User: The target is 7,8-dihydroneopterin aldolase, a folate biosynthesis enzyme from Gammaproteobacteria.

Its sequence is: MDKLQIAGLRVSAVIGVHAWERQLRQPLLIDLSLEMDATAAAASDQIDDALDYGAVARRVTELIETSSFQLIETLAESIASTVLDEFAPASITVKIDKPGAVPRAQGVSIEIKRS

The starting nanobody is: EVQLVESGGGVVQPGGSLRLSCAASGFTLSDYAMYWYRQAAGIERELIASIDEDGEIAYVDSVKGRFTISRDNSENTMYLQMNSLRAEDTGLYYCAKWEPYPDSGNPGYYRGEMVWGQGTLVTVSS

Predicted structure:
């Protein structure tokens, strides 16, 4: 299976359980890895035969920016199910990096794979 | 080297005003989302105000209408104008920048780091 990666997508989201987290958007860093078959697109050189990574990035950005989940696990699951349903890759890996969530750590992250 | 230096803190009476500065070096401040946090004694650091790359500004309810974030691109400096100060505004105030880096051990992935200043103390007391 071929892989298409959208790396380092910066998005602001309402995420977390603390009172201030419910009121302001925090920066998140999103990595997406999609398994797919690139053969048809490579043969035809036509956008209609390719997985549209621009559309994936826009859809995921919109989802995150309009969301208000408490847990990064829930947000990751929502991203994965949305991309699988709407773009039909063979699989998706979603990584979310949330800064400053643990005082002695640079951040907390979750990585999930769904197919 | 990316650096942030806060200044302008001090002791002020309730109802008073202070203007905090966050001087940035090593990057162009207006190209990034920037944040103001505060930390009262015994409490975790909390985000209170932000300005994004497009200039969109947001505040938590407890400071909305009293605090104003702004920036001066010629000085590469962000400000927090604090009016109508209350005892509960006492704390250490930090500016921050979110910096993404490629994860060298995990190609195709990124990790993030908050860059903080050293903080400036605001004390509101009668």
């Amino acid at each position: 299976m071929d892989k298409l990666q959208i790396a380092g997508l910066r998005v602001s989201a309402v995420i977390g359980v603390h009172a201030w987290e419910r009121q302001l958007r925090q920066p998140l860093l999103i990595d997406l890895s999609l398994e797919m078959d690139a053969t048809a697109a490579a043969a035809s050189d036509q956008i209609d035969d390719a997985l549209d990574y621009g559309a994936v990035a826009r859809r995921v950005t919109e989802l995150i920016e309009t969301s208000s989940f408490q847990l990064i696990e829930t947000l990751a699951e929502s991203i994965a199910s949305t991309v699988l349903d709407e773009f039909a890759p063979a699989s998706i890996t979603v990584k979310i990096d949330k800064p400053g969530a643990v005082p002695r750590a640079q951040g907390v992250s979750i990585e999930i794979k769904r197919s | 080297e990316v650096q942030l230096v806060e200044s302008g803190g001090g002791v002020v009476q309730p109802g008073g005003s202070l203007r905090l500065s966050c001087a940035a070096s090593g990057f162009t401040l207006s190209d990034y989302a920037m944040y103001w946090y505060r930390q009262a004694a015994g409490i975790e650091r909390e985000l209170i105000a932000s300005i994004d790359e497009d200039g969109e500004i947001a505040y938590v309810d407890s400071v909305k209408g009293r605090f104003t974030i702004s920036r001066d691109n010629s000085e590469n400096t962000m400000y927090l104008q604090m009016n109508s100060l209350r005892a509960e505004d006492t704390g250490l105030y930090y500016c921050a920048k979110w910096e993404p880096y490629p994860d060298s051990g995990n190609p195709g992935y990124y990790r993030g780091e908050m860059v903080w200043g050293q903080g400036t103390l605001v004390t509101v007391s009668s």

Where does the binder sit?

Model: Its CDR3 lies across the target's strands around P27, L29 and D31, while its framework meets target W20, Q23 and L24, in and beside a helix. Numbering is sequential along each chain, not an antibody scheme. All structures and binding effects here are a model's presumably reasonable guesses, not measurements.

User: Binder P107, in CDR3, has no steady target contact. With P107->N, is binding tightened or loosened?

Model: Loosened, by the look of the prediction. The variant has no reliable placement, and contacts don't explain why. Proline's rigidity may help shape the loop.

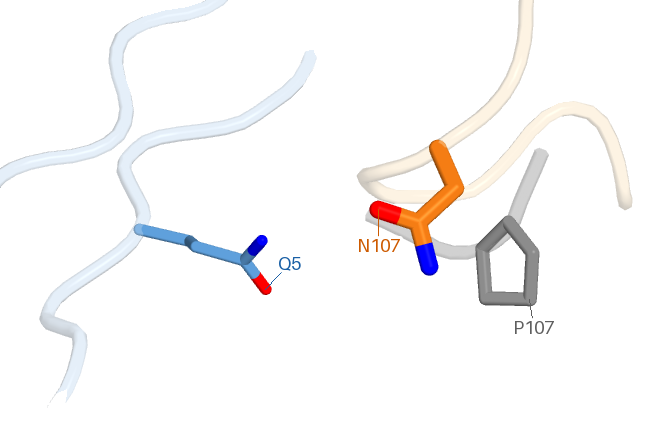
P107->N near target Q5, with the old side chain gray, the new one orange and target residues blue. Dashes in these pictures mark polar contacts in a single prediction; the text goes by what most predictions agree on, which may be fewer bonds.

User: Binder E53 in CDR2 makes no lasting contact, while Y110 in CDR3 rests on target A7, G8 and L29, with backbone hydrogen bonds to D31 and K95. Is E53->Y/Y110->K tolerated without loss of affinity?

Model: No, predicted affinity is lost, and no clear binding mode emerges. Replacing a packed ring with a flexible, charged lysine is a plausible cause, but neither mutation is isolated.

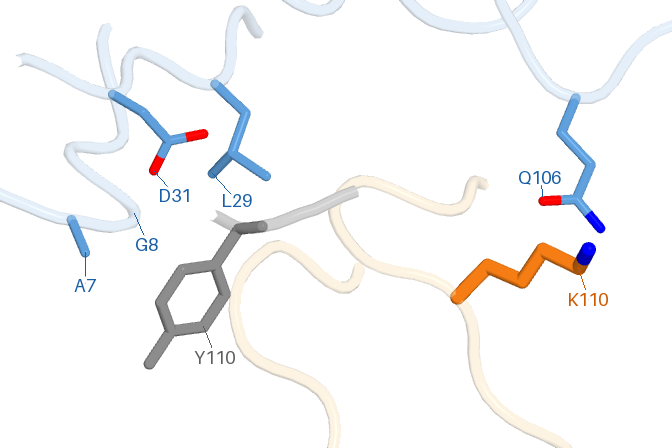
Y110->K overlaid on the earlier pose, with target A7, G8, L29 and D31.

User: Binder A58 in CDR2 grazes target L24, and G112 in CDR3 has a backbone hydrogen bond to target D97. Is A58->V/G112->H expected to enhance or reduce affinity?

Model: It is expected to reduce it, and the binder's position becomes uncertain. Both mutations add bulk near the target, so either might crowd the interface.

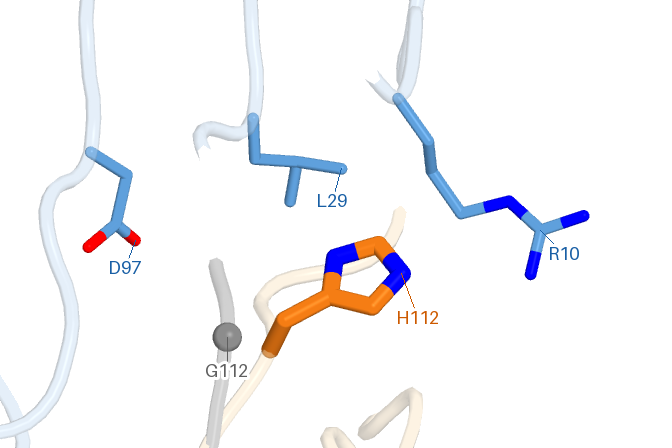
G112->H overlaid on the earlier pose, with target R10, L29 and D97.

User: Binder G108 in CDR3 just brushes target Q5, A7 and D31. Does G108->F tighten or loosen binding?

Model: The model suggests it loosens, with no dependable docking. The ring may not fit, or the loop may need a backbone turn that glycine makes easily.

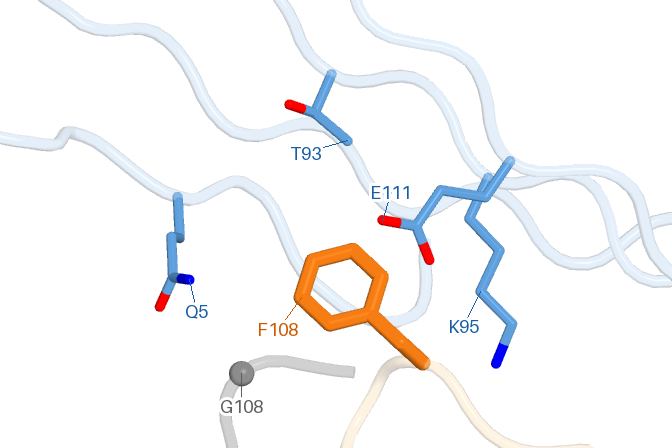
G108->F overlaid on the earlier pose, with target Q5, T93, K95 and E111.

User: Still on the starting design, W98 in CDR3 lies against target P27 and P99. Is W98->F tolerated?

Model: Yes, and predicted affinity even improves, making this the running best. F98 keeps both prolines and adds target R10 and L29. Elsewhere, binder E44 meets target P103, and binder Y101 hydrogen bonds to target Q106. The smaller ring probably settles more closely onto this largely nonpolar patch.

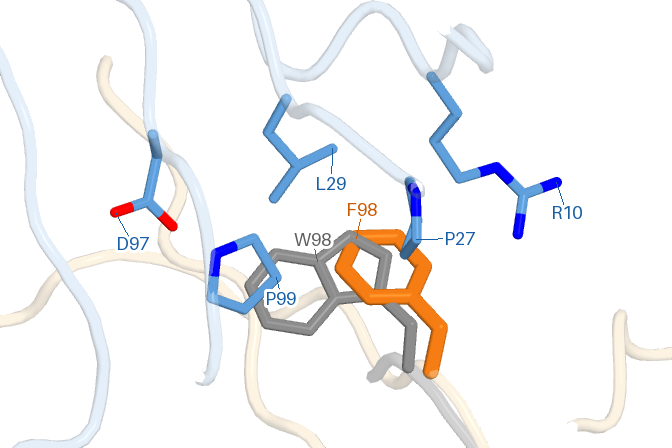
W98->F among target R10, P27, L29 and P99.

User: Binder M114 in CDR3 touches target P99. Should M114->I enhance or reduce affinity?

Model: Neither is expected, so methionine stays. Isoleucine also touches P99, though binder D61 stops packing against target Q23. Either hydrophobic side chain seems able to cover the proline.

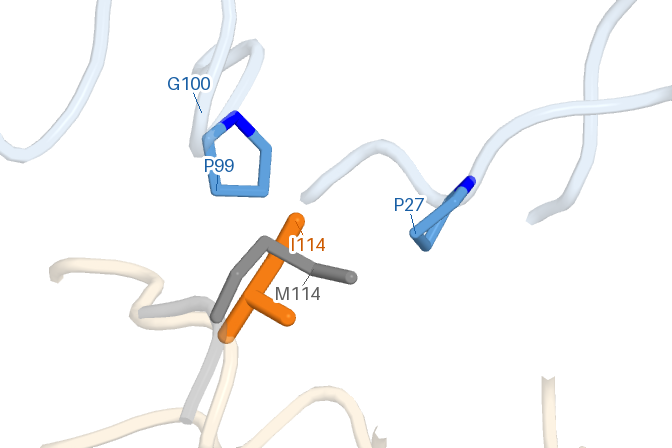
M114->I beside target P27, P99 and G100.

User: Binder Y109 in CDR3 lies over target D31, K95 and E111. With Y109->F, is binding tighter or looser?

Model: Seemingly neither, as modelled, and the running best stands. F109 keeps D31 and K95 and trades E111 for target S33 and T93, while binder N106 gains a hydrogen bond to E111. The hydroxyl appears dispensable.

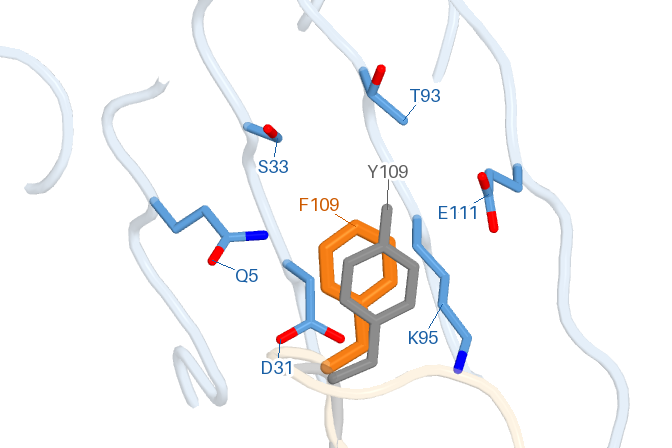
Y109->F with target D31, S33, T93, K95 and E111.

User: Binder E113 in CDR3 only skims target P99. Is E113->M tolerated?

Model: Yes, with predicted affinity about unchanged, and it is not kept. Methionine makes glancing contact with target P99 and Q106, and binder D61 loses its packing against target Q23. Probably too little of the methionine is buried to help.

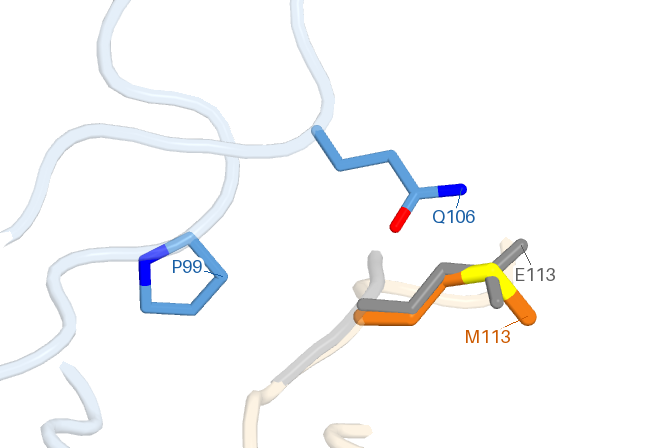
E113->M near target P99 and Q106.

User: Binder Y35 in CDR1 leans on target P27. Is Y35->V expected to be enhancing or reducing?

Model: Strongly reducing, in the prediction, and the complex has no convincing arrangement. Aromatic rings pack well against proline, and valine is probably too short to replace that contact.

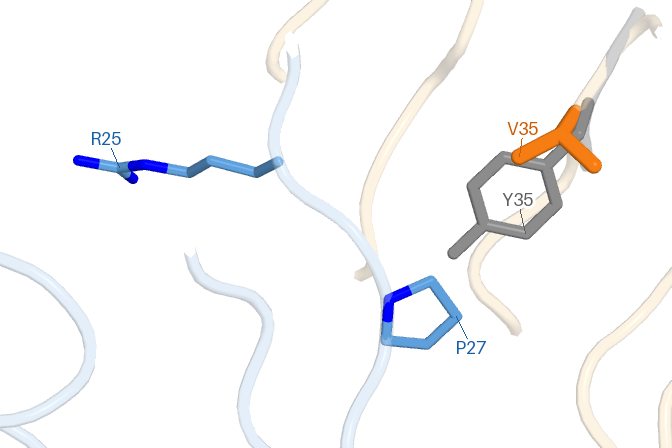
Y35->V beside target R25 and P27.

User: In the running best, Y110 covers target A7, G8 and L29, with a backbone hydrogen bond to D31. Does Y110->P tighten or loosen binding?

Model: It is predicted to loosen it, leaving the placement unresolved. Proline removes the aromatic ring, as lysine does, and may also distort the backbone hydrogen bonding.

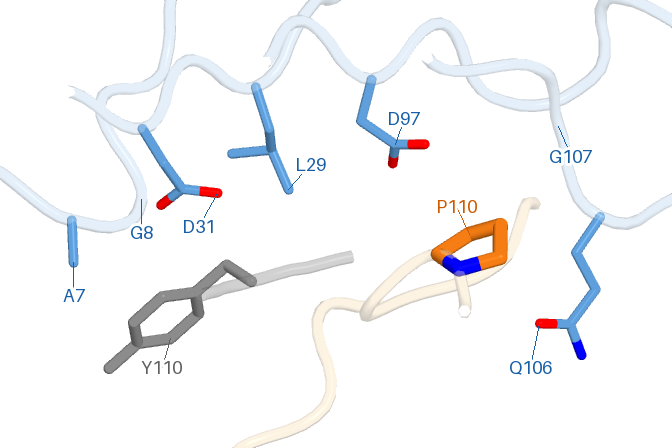
Y110->P overlaid on the earlier pose, with target A7, G8, L29 and D31.

User: Back at binder Y35, against target P27, is Y35->I tolerated?

Model: No, computed affinity falls sharply, again without a trustworthy pose. Isoleucine and valine both fare badly, so hydrophobicity alone seems insufficient. Tyrosine's reach or flat face may matter, or branching near the backbone may fit poorly.

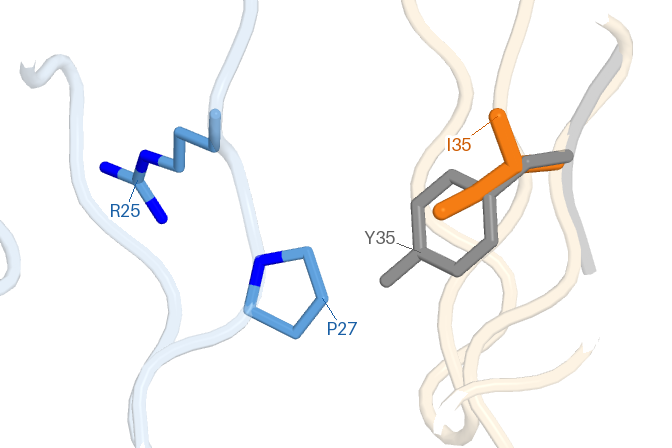
Y35->I beside target R25 and P27.

User: And at binder Y110, over target A7, G8 and L29, should Y110->W enhance or reduce affinity?

Model: It is expected to do neither, so tyrosine stays. Tryptophan covers the same residues, with backbone hydrogen bonds to target D31 and K95. Alongside the lysine and proline rounds, this suggests a broad ring suits the surface left open by the small A7 and G8.

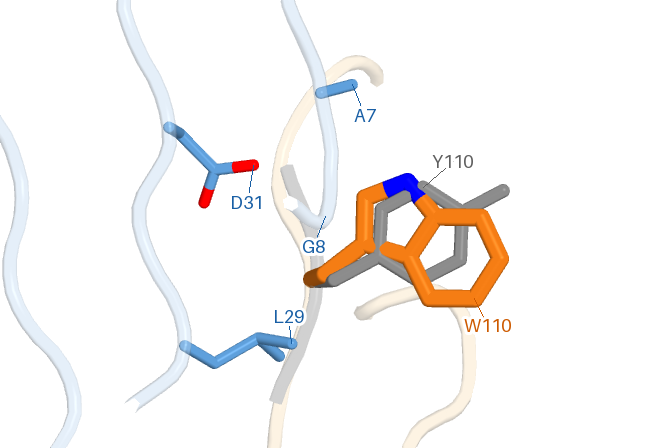
Y110->W with target A7, G8, L29 and D31.

User: Binder G112 has just its backbone hydrogen bond to target D97. With G112->S, is binding tightened or loosened?

Model: Tightened, by the look of the model, so S112 joins F98 in the running best. Serine keeps the backbone bond, adds another hydrogen bond to D97, and nestles against target L29 and P99. Binder E113 now touches and hydrogen bonds to target Q106. However, binder D103 loses a salt bridge to target K95, and binder Y109 leaves target E111. A small hydroxyl side chain likely fills the gap while pairing with the aspartate.

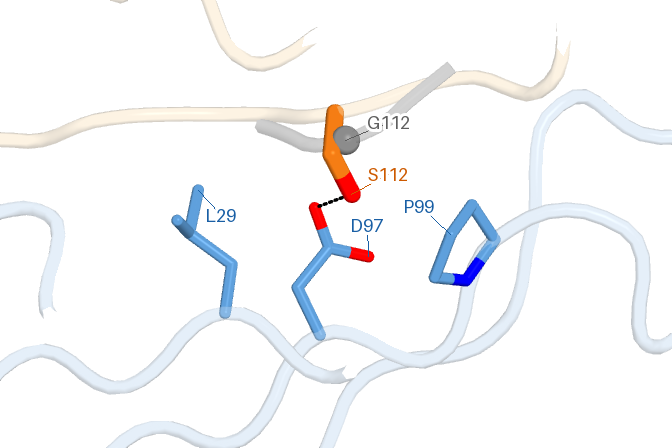
G112->S among target L29, D97 and P99.

User: In CDR3, binder P100 contacts target R10 and L29, and binder Y109 contacts target D31 and K95. Is P100->V/Y109->W tolerated?

Model: Yes, and modelled affinity even improves, so both enter the running best. Each new residue keeps the same partners, and the salt bridge from binder D103 to target K95 returns. Valine may relax the loop, or tryptophan may cover the lysine better, but this round cannot separate them.

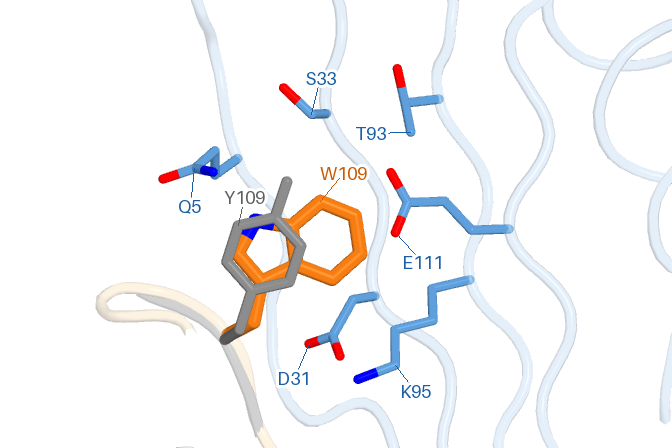
Y109->W with target D31, S33, T93 and K95.

User: Binder S112 sits against target L29 and P99 and hydrogen bonds to D97. Is S112->Y expected to enhance or reduce affinity?

Model: It is expected to reduce it greatly, so serine stays. Tyrosine touches target P27, L28, L29 and P99, but keeps only the backbone bond to D97. Binder F98 meanwhile loses target R10, L28 and L29. The new ring probably competes with F98 for space, and crowding would also fit the earlier round containing histidine here.

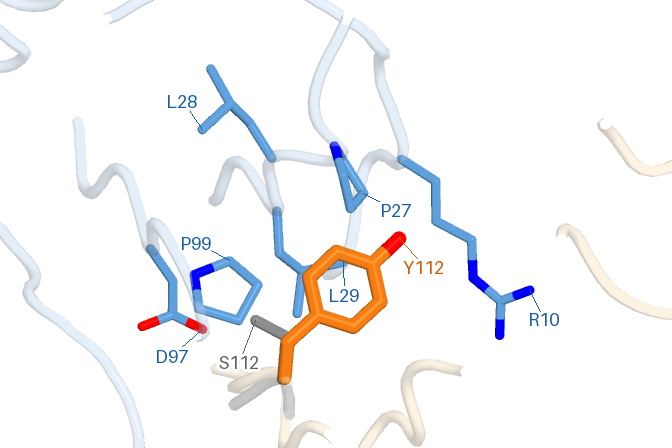
S112->Y among target R10, P27, L28, L29, D97 and P99.

User: Which design comes out best overall?

Model: The one carrying W98->F/P100->V/Y109->W/G112->S. It is predicted to bind far better than the start, with moderate confidence in its modelled interface.

Its sequence is: EVQLVESGGGVVQPGGSLRLSCAASGFTLSDYAMYWYRQAAGIERELIASIDEDGEIAYVDSVKGRFTISRDNSENTMYLQMNSLRAEDTGLYYCAKFEVYPDSGNPGWYRSEMVWGQGTLVTVSS

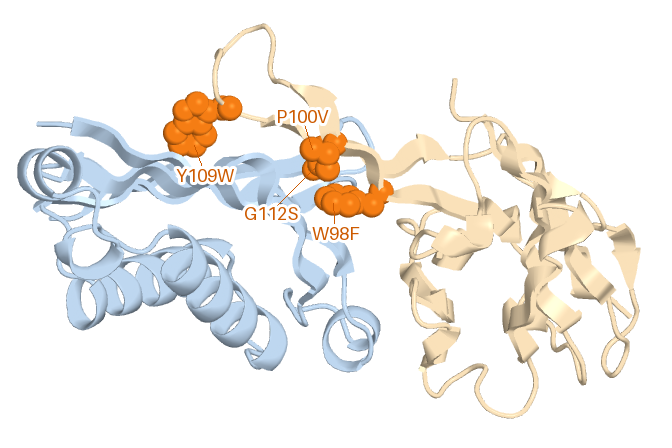
The whole final complex, with the target pale blue, the binder pale orange and side chains that differ from the start as orange spheres.

User: What does this target want from a binder?

Model: The predictions favor closely fitted cover over target P27, L29 and P99. On the binder, that means tyrosine at 35, phenylalanine rather than tryptophan at 98, tyrosine or tryptophan at 110, and a small serine at 112 to hydrogen bond with target D97. Position 109 accepts the aromatic rings tried, with W109 and V100 favored as a pair, and 114 takes methionine or isoleucine.

Binder E46, L47, V60 and D61 hold the patch of target W20, Q23 and L24, though no mutation tests them. Binder D103 and E113 supply polar links to target K95 and Q106. Binder K97 and R111 sit near like charges on target R10 and K95, at an unknown cost.

The predictions disfavor valine or isoleucine at binder position 35, proline at 110, a bulky ring at 108 or 112, and asparagine in place of P107, even though that proline has no steady contact with the target.